The target was a DUF4019 domain-containing protein from an unclassified Sphingomonas, possibly a single domain of it: MRGWAMAKWAAMFGALALAGCSACEDVPLANKAIDRFHAALNAGQFDPIYAGSAKDMKETTPQPRLVALLAAVHRKLGTFRSGASVGWNDNINPAGHFITINYQAKYEHGPAAENFVYRIDDGHAVLAGYHVNADALILG

The starting binder was a 115-residue nanobody: QVQLQESGGGLVQAGGSLRLSCAASGSTLSDNFRTWYRQAPGKQREWVATMYPDGPVSYASSVEGRFTLSRDNAKNTVYLQMNSLKPEDTAVYYCNLVPDGGQYWGQGTQVTVSS

Backbone model:
């Protein structure tokens, strides 16, 4: 999802798009949470990632399952080095306010496509879902 | 180079409180993940709480609401305040510092909670 009318407005007034757009606020919150996720991943801090996650994630994913996945990512892909959001979808529904980020990551041992779902709760992005695809996870 | 020293353990009755300290030398705590683990006899080491470099704290569900992790950057020290202690909290508590590329551990401090 892209091409909001606010982008056109932002080009005319620059600062206004940053101030007046709810996706403009949600995307930076999610990106900061993704940075924190990768920092914890690099430090081998997998339990804190799960403990800080939303009820949504905890209801569908047992802690040992997420911890094992994150440990495998860390072991097989090595250190996260850089990445960027390559798409996002902001959704408000009866279950809550969610932003989904499609993320292209570069790890020490290869690229990975990561998908993050964050619940936006009182100005905080709280992890609600995580999925990763990488050849290094399959081959090694 | 990095050295961690835990203190504050001891014997306490159920329902009581203790405050553990972890003082660091050779590294600045505020630049690192700061973590407490515990290990009861015959059990695997269990994660207790972590403070991210930028301040947010996560707790294990077994201790959330009873334990509080805090810091004093001027003293290069992190604290674990343990309230409403239970016999199940009996363990050796270890401070762990995770700078980039490595982990450092203290010697541990014994906490014993009697019923």
């Amino acid at each position: 999802m892209r091409g909001w009318a606010m982008a056109k407005w932002a080009a005319m007034f620059g600062a206004l798009a940053l101030a007046g757009c709810s996706a403009c606020e949600d995307v930076p919150l999610a990106n900061k949470a993704i940075d924190r996720f990768h920092a914890a991943l690099n430090a081998g801090q997998f339990d804190p990632i799960y403990a800080g996650s939303a009820k949504d994630m905890k209801e569908t994913t047992p802690q040992p399952r997420l911890v094992a996945l994150l440990a495998a990512v860390h072991r097989k892909l090595g250190t996260f080095r850089s990445g960027a959001s390559v798409g996002w979808n902001d959704n408000i529904n009866p279950a809550g306010h969610f932003i989904t980020i499609n993320y292209q990551a570069k790890y020490e041992h290869g690229p990975a496509a990561e998908n993050f779902v964050y619940r936006i709760d009182d100005g905080h992005a709280v992890l609600a879902g995580y999925h990763v695809n990488a050849d290094a996870l399959i081959l090694g | 180079q990095v050295q961690l020293q835990e203190s504050g353990g001891g014997l306490v009755q159920a329902g009581g409180s203790l405050r553990l300290s972890c003082a660091a030398s050779g590294s600045t705590l505020s630049d690192n993940f700061r973590t407490w683990y515990r290990q009861a006899p015959g059990k695997q080491r269990e994660w207790v709480a972590t403070m991210y470099p930028d301040g947010p704290v996560s707790y294990a569900s077994s201790v959330e609401g009873r334990f509080t992790l805090s810091r004093d950057n001027a003293k290069n020290t992190v604290y674990l305040q343990m309230n409403s202690l239970k016999p199940e909290d009996t363990a050796v508590y270890y401070c762990n510092l995770v700078p980039d590329g490595g982990q450092y551990w203290g010697q541990g401090t014994q906490v014993t909670v009697s019923s």

The site comprised target residues Arg36, Ala39, Ala40, Ala43, Asp47, Pro48, Ile49, Ala51 and Gly52, all in helices, and Gln45 in a loop. Numbering is sequential along each chain and follows no antibody scheme.

All structures and effects on binding were computed, not measured. Each round compared one binder substitution with the incumbent, the best design so far.

## Round 1: position 56

Serine was tried in place of Pro56, a CDR2 residue resting against the target's Arg36. This was predicted to impair binding severely. No reliable complex emerged, perhaps because proline both supplied a nonpolar surface and stiffened the loop.

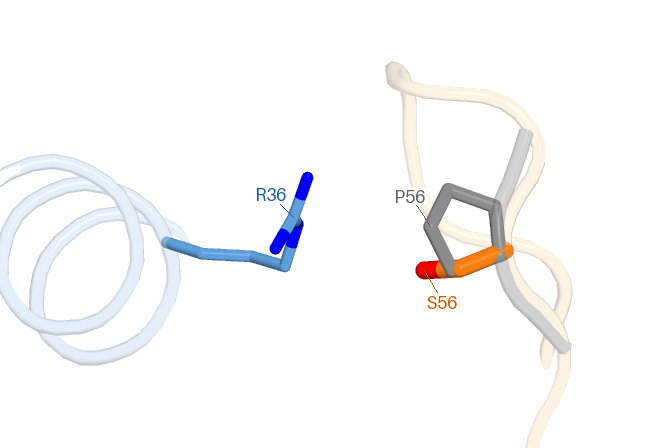
Serine (orange, new) in place of Pro56 (gray, old), overlaid on the earlier pose near target Arg36 (blue). The close-ups each come from a single predicted structure, whose polar contacts are dashed; the text goes by what most predictions agree on, which may be fewer bonds.

## Round 2: position 52

Glutamine went in place of Tyr52, whose CDR2 ring lay against the target's Arg36, Ala40 and Pro48. Predicted binding fell sharply, and the variant could not be placed with confidence. A flexible amide was probably a poor replacement for a broad ring.

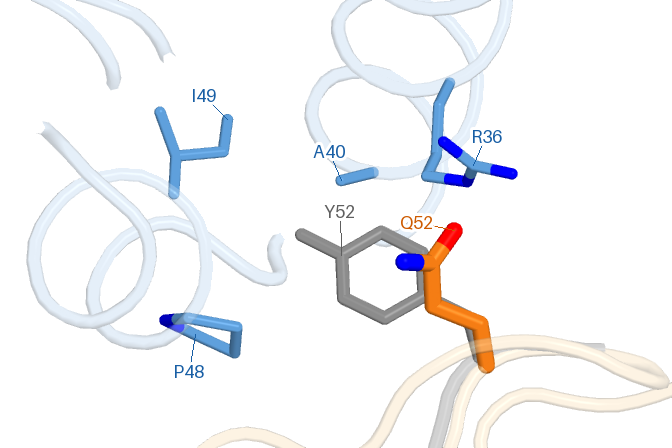
Glutamine in place of Tyr52, overlaid on the earlier pose with target Arg36, Ala40, Pro48 and Ile49.

## Round 3: position 54

Asp54 in CDR2 formed a salt bridge with the target's Arg36. Arginine in its place was predicted to impair binding greatly. The binding geometry became uncertain, plausibly because attraction had turned into repulsion between positive charges.

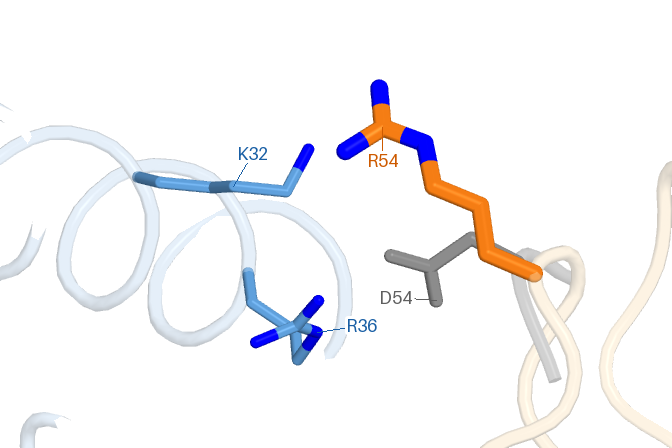
Arginine in place of Asp54, overlaid on the earlier pose with target Lys32 and Arg36.

## Round 4: position 35

Leucine came in place of Thr35, a CDR1 residue hydrogen-bonded to the target's Gln45. The predicted impairment was large, and no dependable pose was found. Leucine cannot supply that bond and may also have been too bulky.

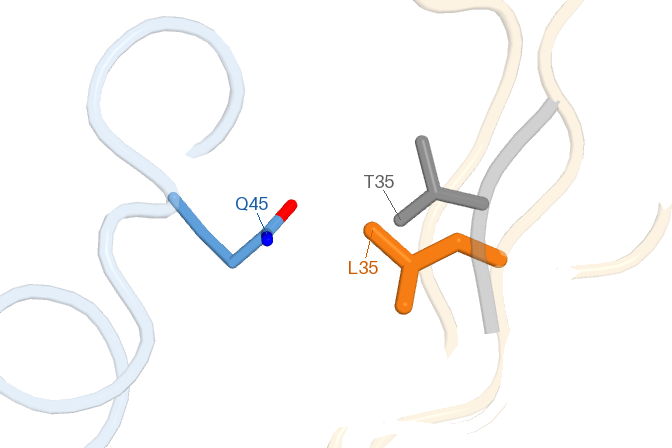
Leucine in place of Thr35, beside target Gln45.

## Round 5: position 50

Thr50 in CDR2 also hydrogen-bonded to the target's Gln45, and it touched Pro48. With aspartate in its place, binding was predicted to suffer badly. No convincing complex formed. Burying a charge beside proline would probably be costly.

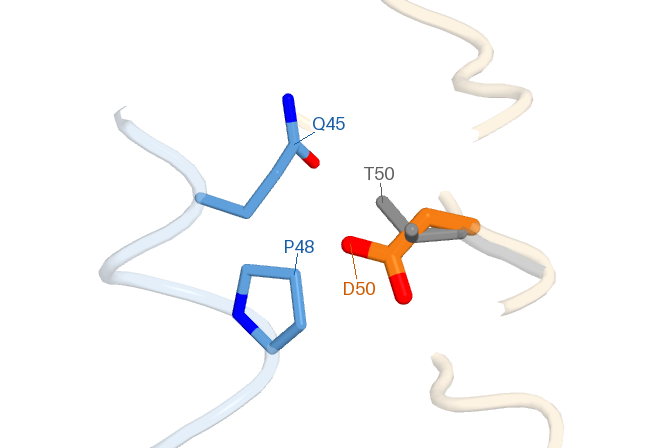
Aspartate in place of Thr50, overlaid on the earlier pose with target Gln45 and Pro48.

## Round 6: position 52

Phenylalanine was put in place of Tyr52, which contacted the target's Arg36, Ala40 and Pro48. The substitution was predicted to impair binding. The new ring touched the same residues, so the contacts did not explain the loss, though it suggested a role for tyrosine's hydroxyl.

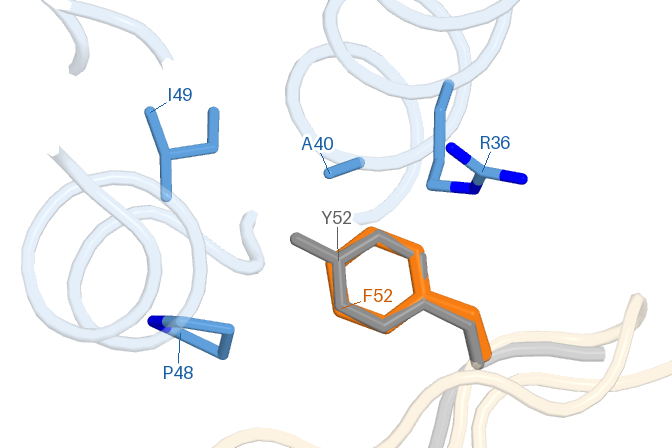
Phenylalanine in place of Tyr52, with target Arg36, Ala40, Pro48 and Ile49.

## Round 7: position 35

Glutamine was tested in place of Thr35, a hydrogen-bond partner of the target's Gln45. Modelled binding deteriorated greatly. Gln35 bonded to Gln45 and pressed against it, but the binder's Thr50 lost its own bond there. As with leucine, a larger side chain may have crowded this spot.

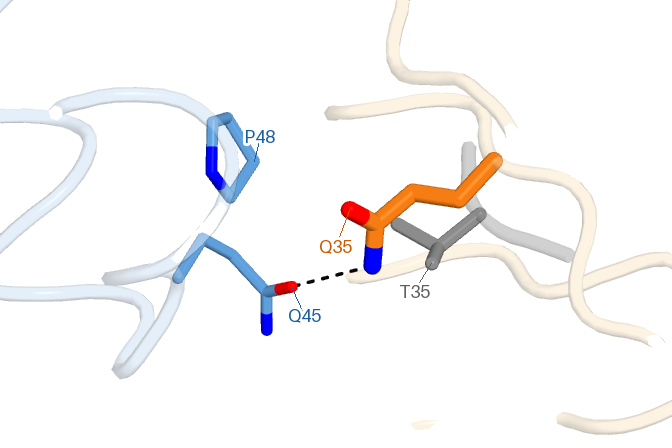
Glutamine in place of Thr35, with target Gln45 and Pro48.

## Round 8: position 58

Ser58 in CDR2 touched the target's Pro48 and hydrogen-bonded to its backbone. Methionine in its place was predicted to improve binding, and this variant became the incumbent.

Met58 gave up the hydrogen bond but lay across the target's Pro48, Ala51 and Gly52, while the binder's Tyr52 lost touch with Arg36. Alanine and glycine leave a helix surface open to a long, flexible, nonpolar side chain, and covering it probably outweighed the losses.

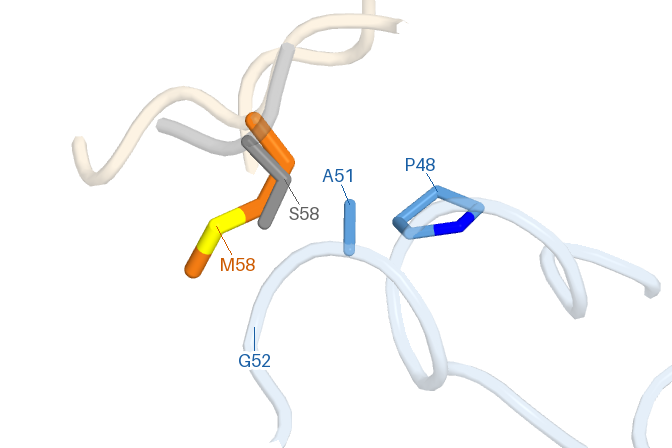
Methionine in place of Ser58, with target Pro48, Ala51 and Gly52.

## Round 9: position 33

On the Met58 incumbent, asparagine went in place of Phe33, a CDR1 residue covering the target's Ala39, Ala40, Ala43 and Gln45. This was predicted to impair binding heavily.

Asn33 hydrogen-bonded to Gln45 but left the alanines. Elsewhere in the binder, Asn96 gained a bond to Gln45 and Thr50 lost one; Tyr52 left Pro48 and, with Asp54, settled against Arg36. The new contacts apparently could not repay the loss of nonpolar cover.

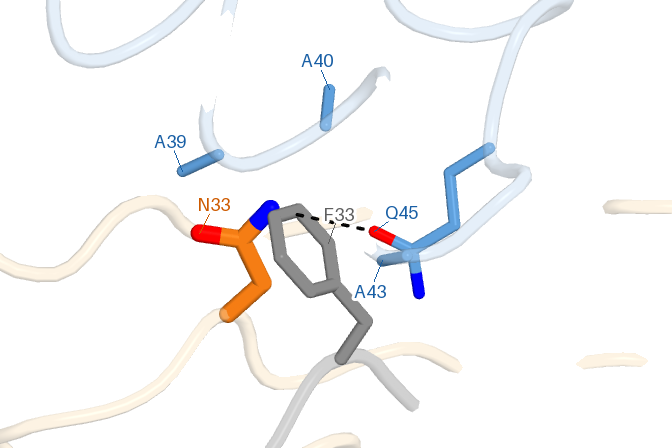
Asparagine in place of Phe33, with target Ala39, Ala40, Ala43 and Gln45.

## Round 10: position 50

Leucine was tried in place of Thr50, which bonded to the target's Gln45 and touched Pro48. A steep drop in binding was predicted, with no trustworthy pose. Added nonpolar bulk seemingly could not replace the hydroxyl.

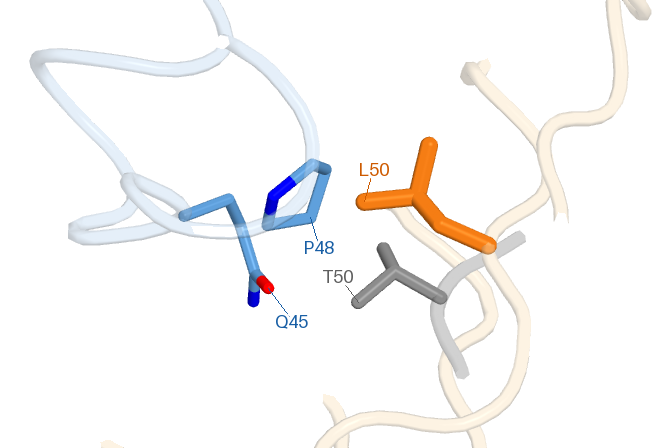
Leucine in place of Thr50, with target Gln45 and Pro48.

## Round 11: position 54

Glutamate came in place of Asp54, the salt-bridge partner of the target's Arg36. The prediction was for impaired binding. Glu54 only grazed Arg36 despite keeping the negative charge, suggesting that the pairing also depended on aspartate's shorter reach.

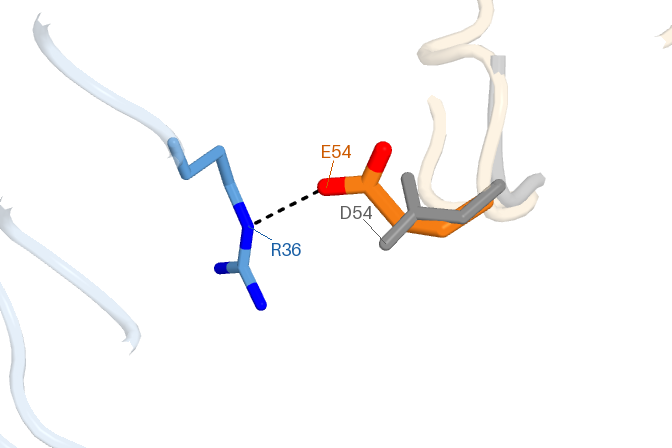
Glutamate in place of Asp54, beside target Arg36.

## Round 12: position 52

In the incumbent, Tyr52 rested on the target's Ala40 and Pro48. Methionine in its place was predicted to impair binding strongly. Met52 touched only Arg36. Together with glutamine and phenylalanine, this implied that the ring mattered most and the hydroxyl added something further.

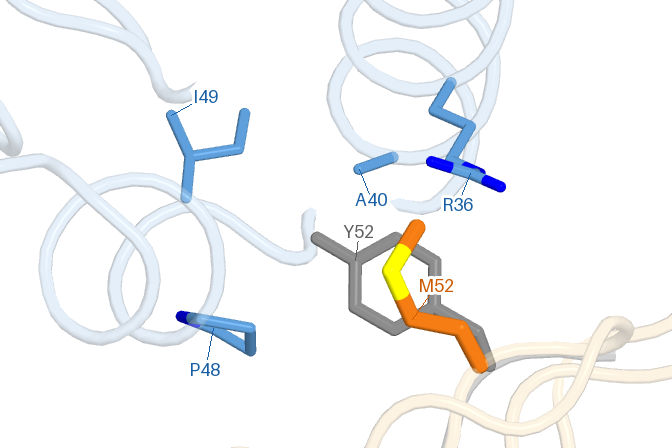
Methionine in place of Tyr52, with target Arg36, Ala40, Pro48 and Ile49.

## Round 13: position 33

Leucine went in place of Phe33, which spanned the target's Ala39, Ala40, Ala43 and Gln45. Binding was predicted to improve, and the new incumbent carried both Leu33 and Met58.

Leu33 touched only Ala39 and Ala40. Elsewhere, the binder's Thr35 packed against Gln45, Asn96 gained a hydrogen bond to it, and Tyr52 traded Pro48 for Arg36. Leucine may have kept enough nonpolar cover while making room around Gln45. Unlike asparagine, it also preserved the bond from Thr50.

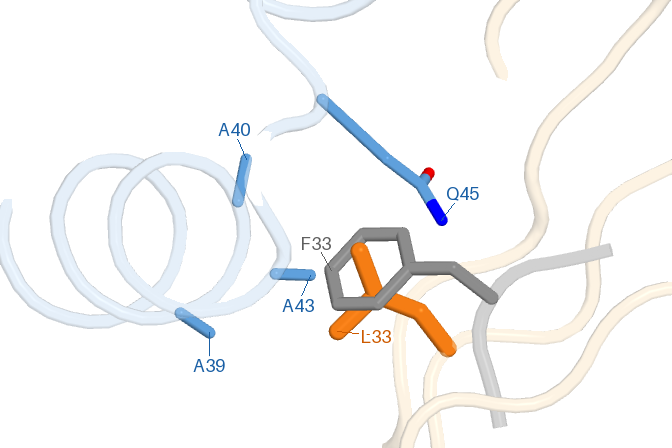
Leucine in place of Phe33, with target Ala39, Ala40, Ala43 and Gln45.

## Round 14: position 50

Valine was put in place of Thr50, still bonded to the target's Gln45 and touching Pro48. This was predicted to impair binding severely.

Val50 kept Pro48 but lost the bond. The binder's Leu33 and Tyr52 also slipped off Ala40, and Met58 off Pro48. Valine nearly matches threonine in shape, so the hydroxyl was probably what held this arrangement, a role neither aspartate nor leucine had filled.

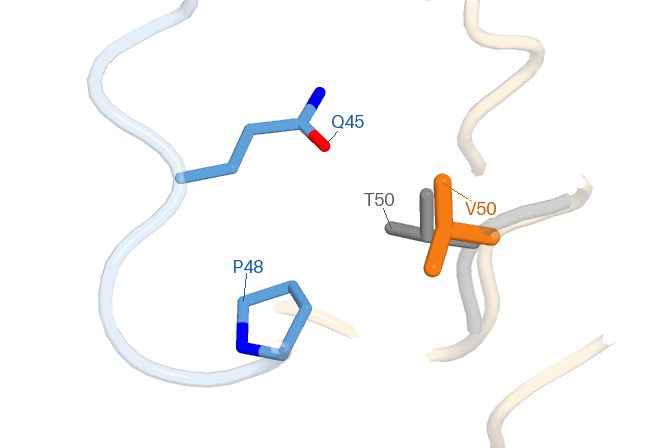
Valine in place of Thr50, with target Gln45 and Pro48.

## Round 15: position 98

Val98 in CDR3 leaned on the target's Ala43. Threonine in its place left predicted binding essentially unchanged, and the incumbent stayed. Thr98 kept the contact, suggesting that shape mattered more than polarity here.

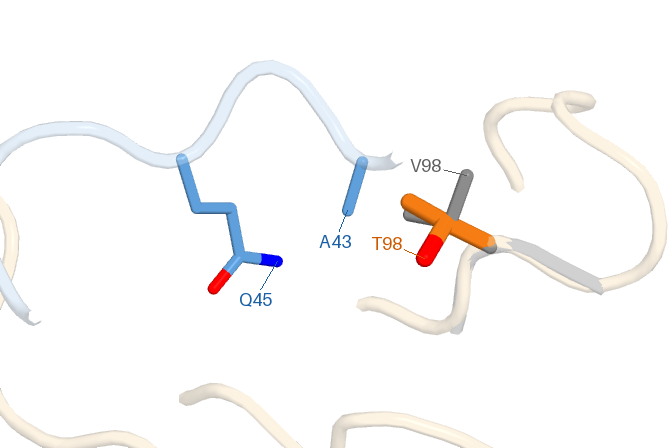
Threonine in place of Val98, with target Ala43 and Gln45.

## Round 16: position 33

Alanine was tested in place of Leu33, which covered the target's Ala39 and Ala40. A large impairment of binding was predicted, and the pose became unreliable. A lone methyl group was probably too short to reach the patch that leucine and phenylalanine had covered.

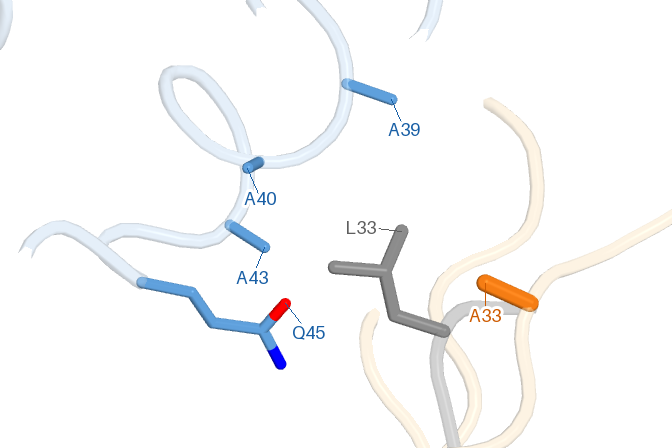
Alanine in place of Leu33, with target Ala39, Ala40, Ala43 and Gln45.

## Round 17: position 96

Asn96 in CDR3 hydrogen-bonded to the target's Gln45. Glycine in its place was predicted to impair binding greatly. Gly96 made no consistent contact with the target. The missing bond was a likely cause, although extra backbone flexibility may have contributed.

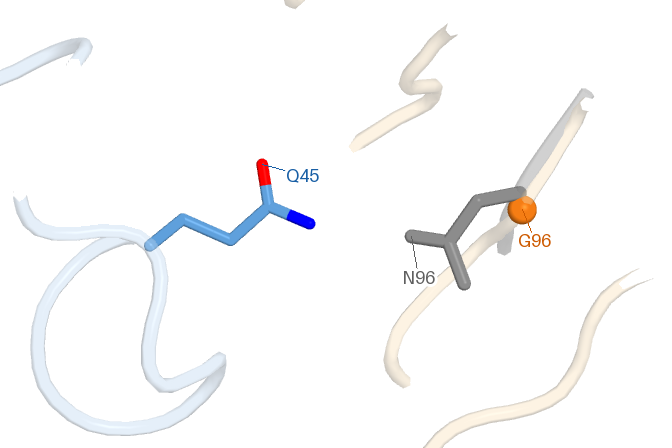
Glycine in place of Asn96, beside target Gln45.

## The resulting design

The best design had leucine in place of Phe33 and methionine in place of Ser58: QVQLQESGGGLVQAGGSLRLSCAASGSTLSDNLRTWYRQAPGKQREWVATMYPDGPVMYASSVEGRFTLSRDNAKNTVYLQMNSLKPEDTAVYYCNLVPDGGQYWGQGTQVTVSS

It was predicted to bind far better than the starting nanobody, with a confidently modelled interface.

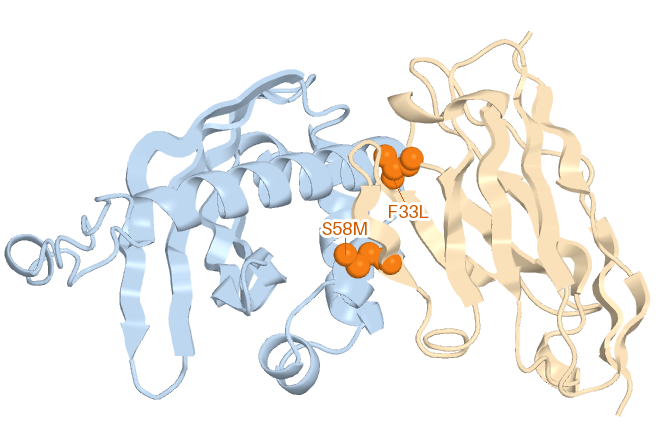
The final complex, with the target pale blue, the binder pale orange and the substituted side chains as orange spheres.

## What this target wants

The predictions favored a polar cluster around the target's Gln45, formed by the binder's Thr35, Thr50 and Asn96. Around it, they favored nonpolar side chains on the helices: leucine at binder position 33 over Ala39 and Ala40, and methionine at 58 over Pro48 and Gly52. The target's Arg36 was best served by tyrosine at 52, short acidic aspartate at 54 and proline at 56.

Binder position 98 accepted valine or threonine against Ala43. Framework Trp47, lying on the target's Asp47, Pro48 and Ala51, and Gln103, bonded to the backbone of Ala43, completed the interface but were never varied.

The predictions argued against enlarging position 35, removing the hydroxyl at 50 or the amide at 96, losing the ring at 52 or 56, lengthening or reversing the charged side chain at 54, and making 33 tiny or polar.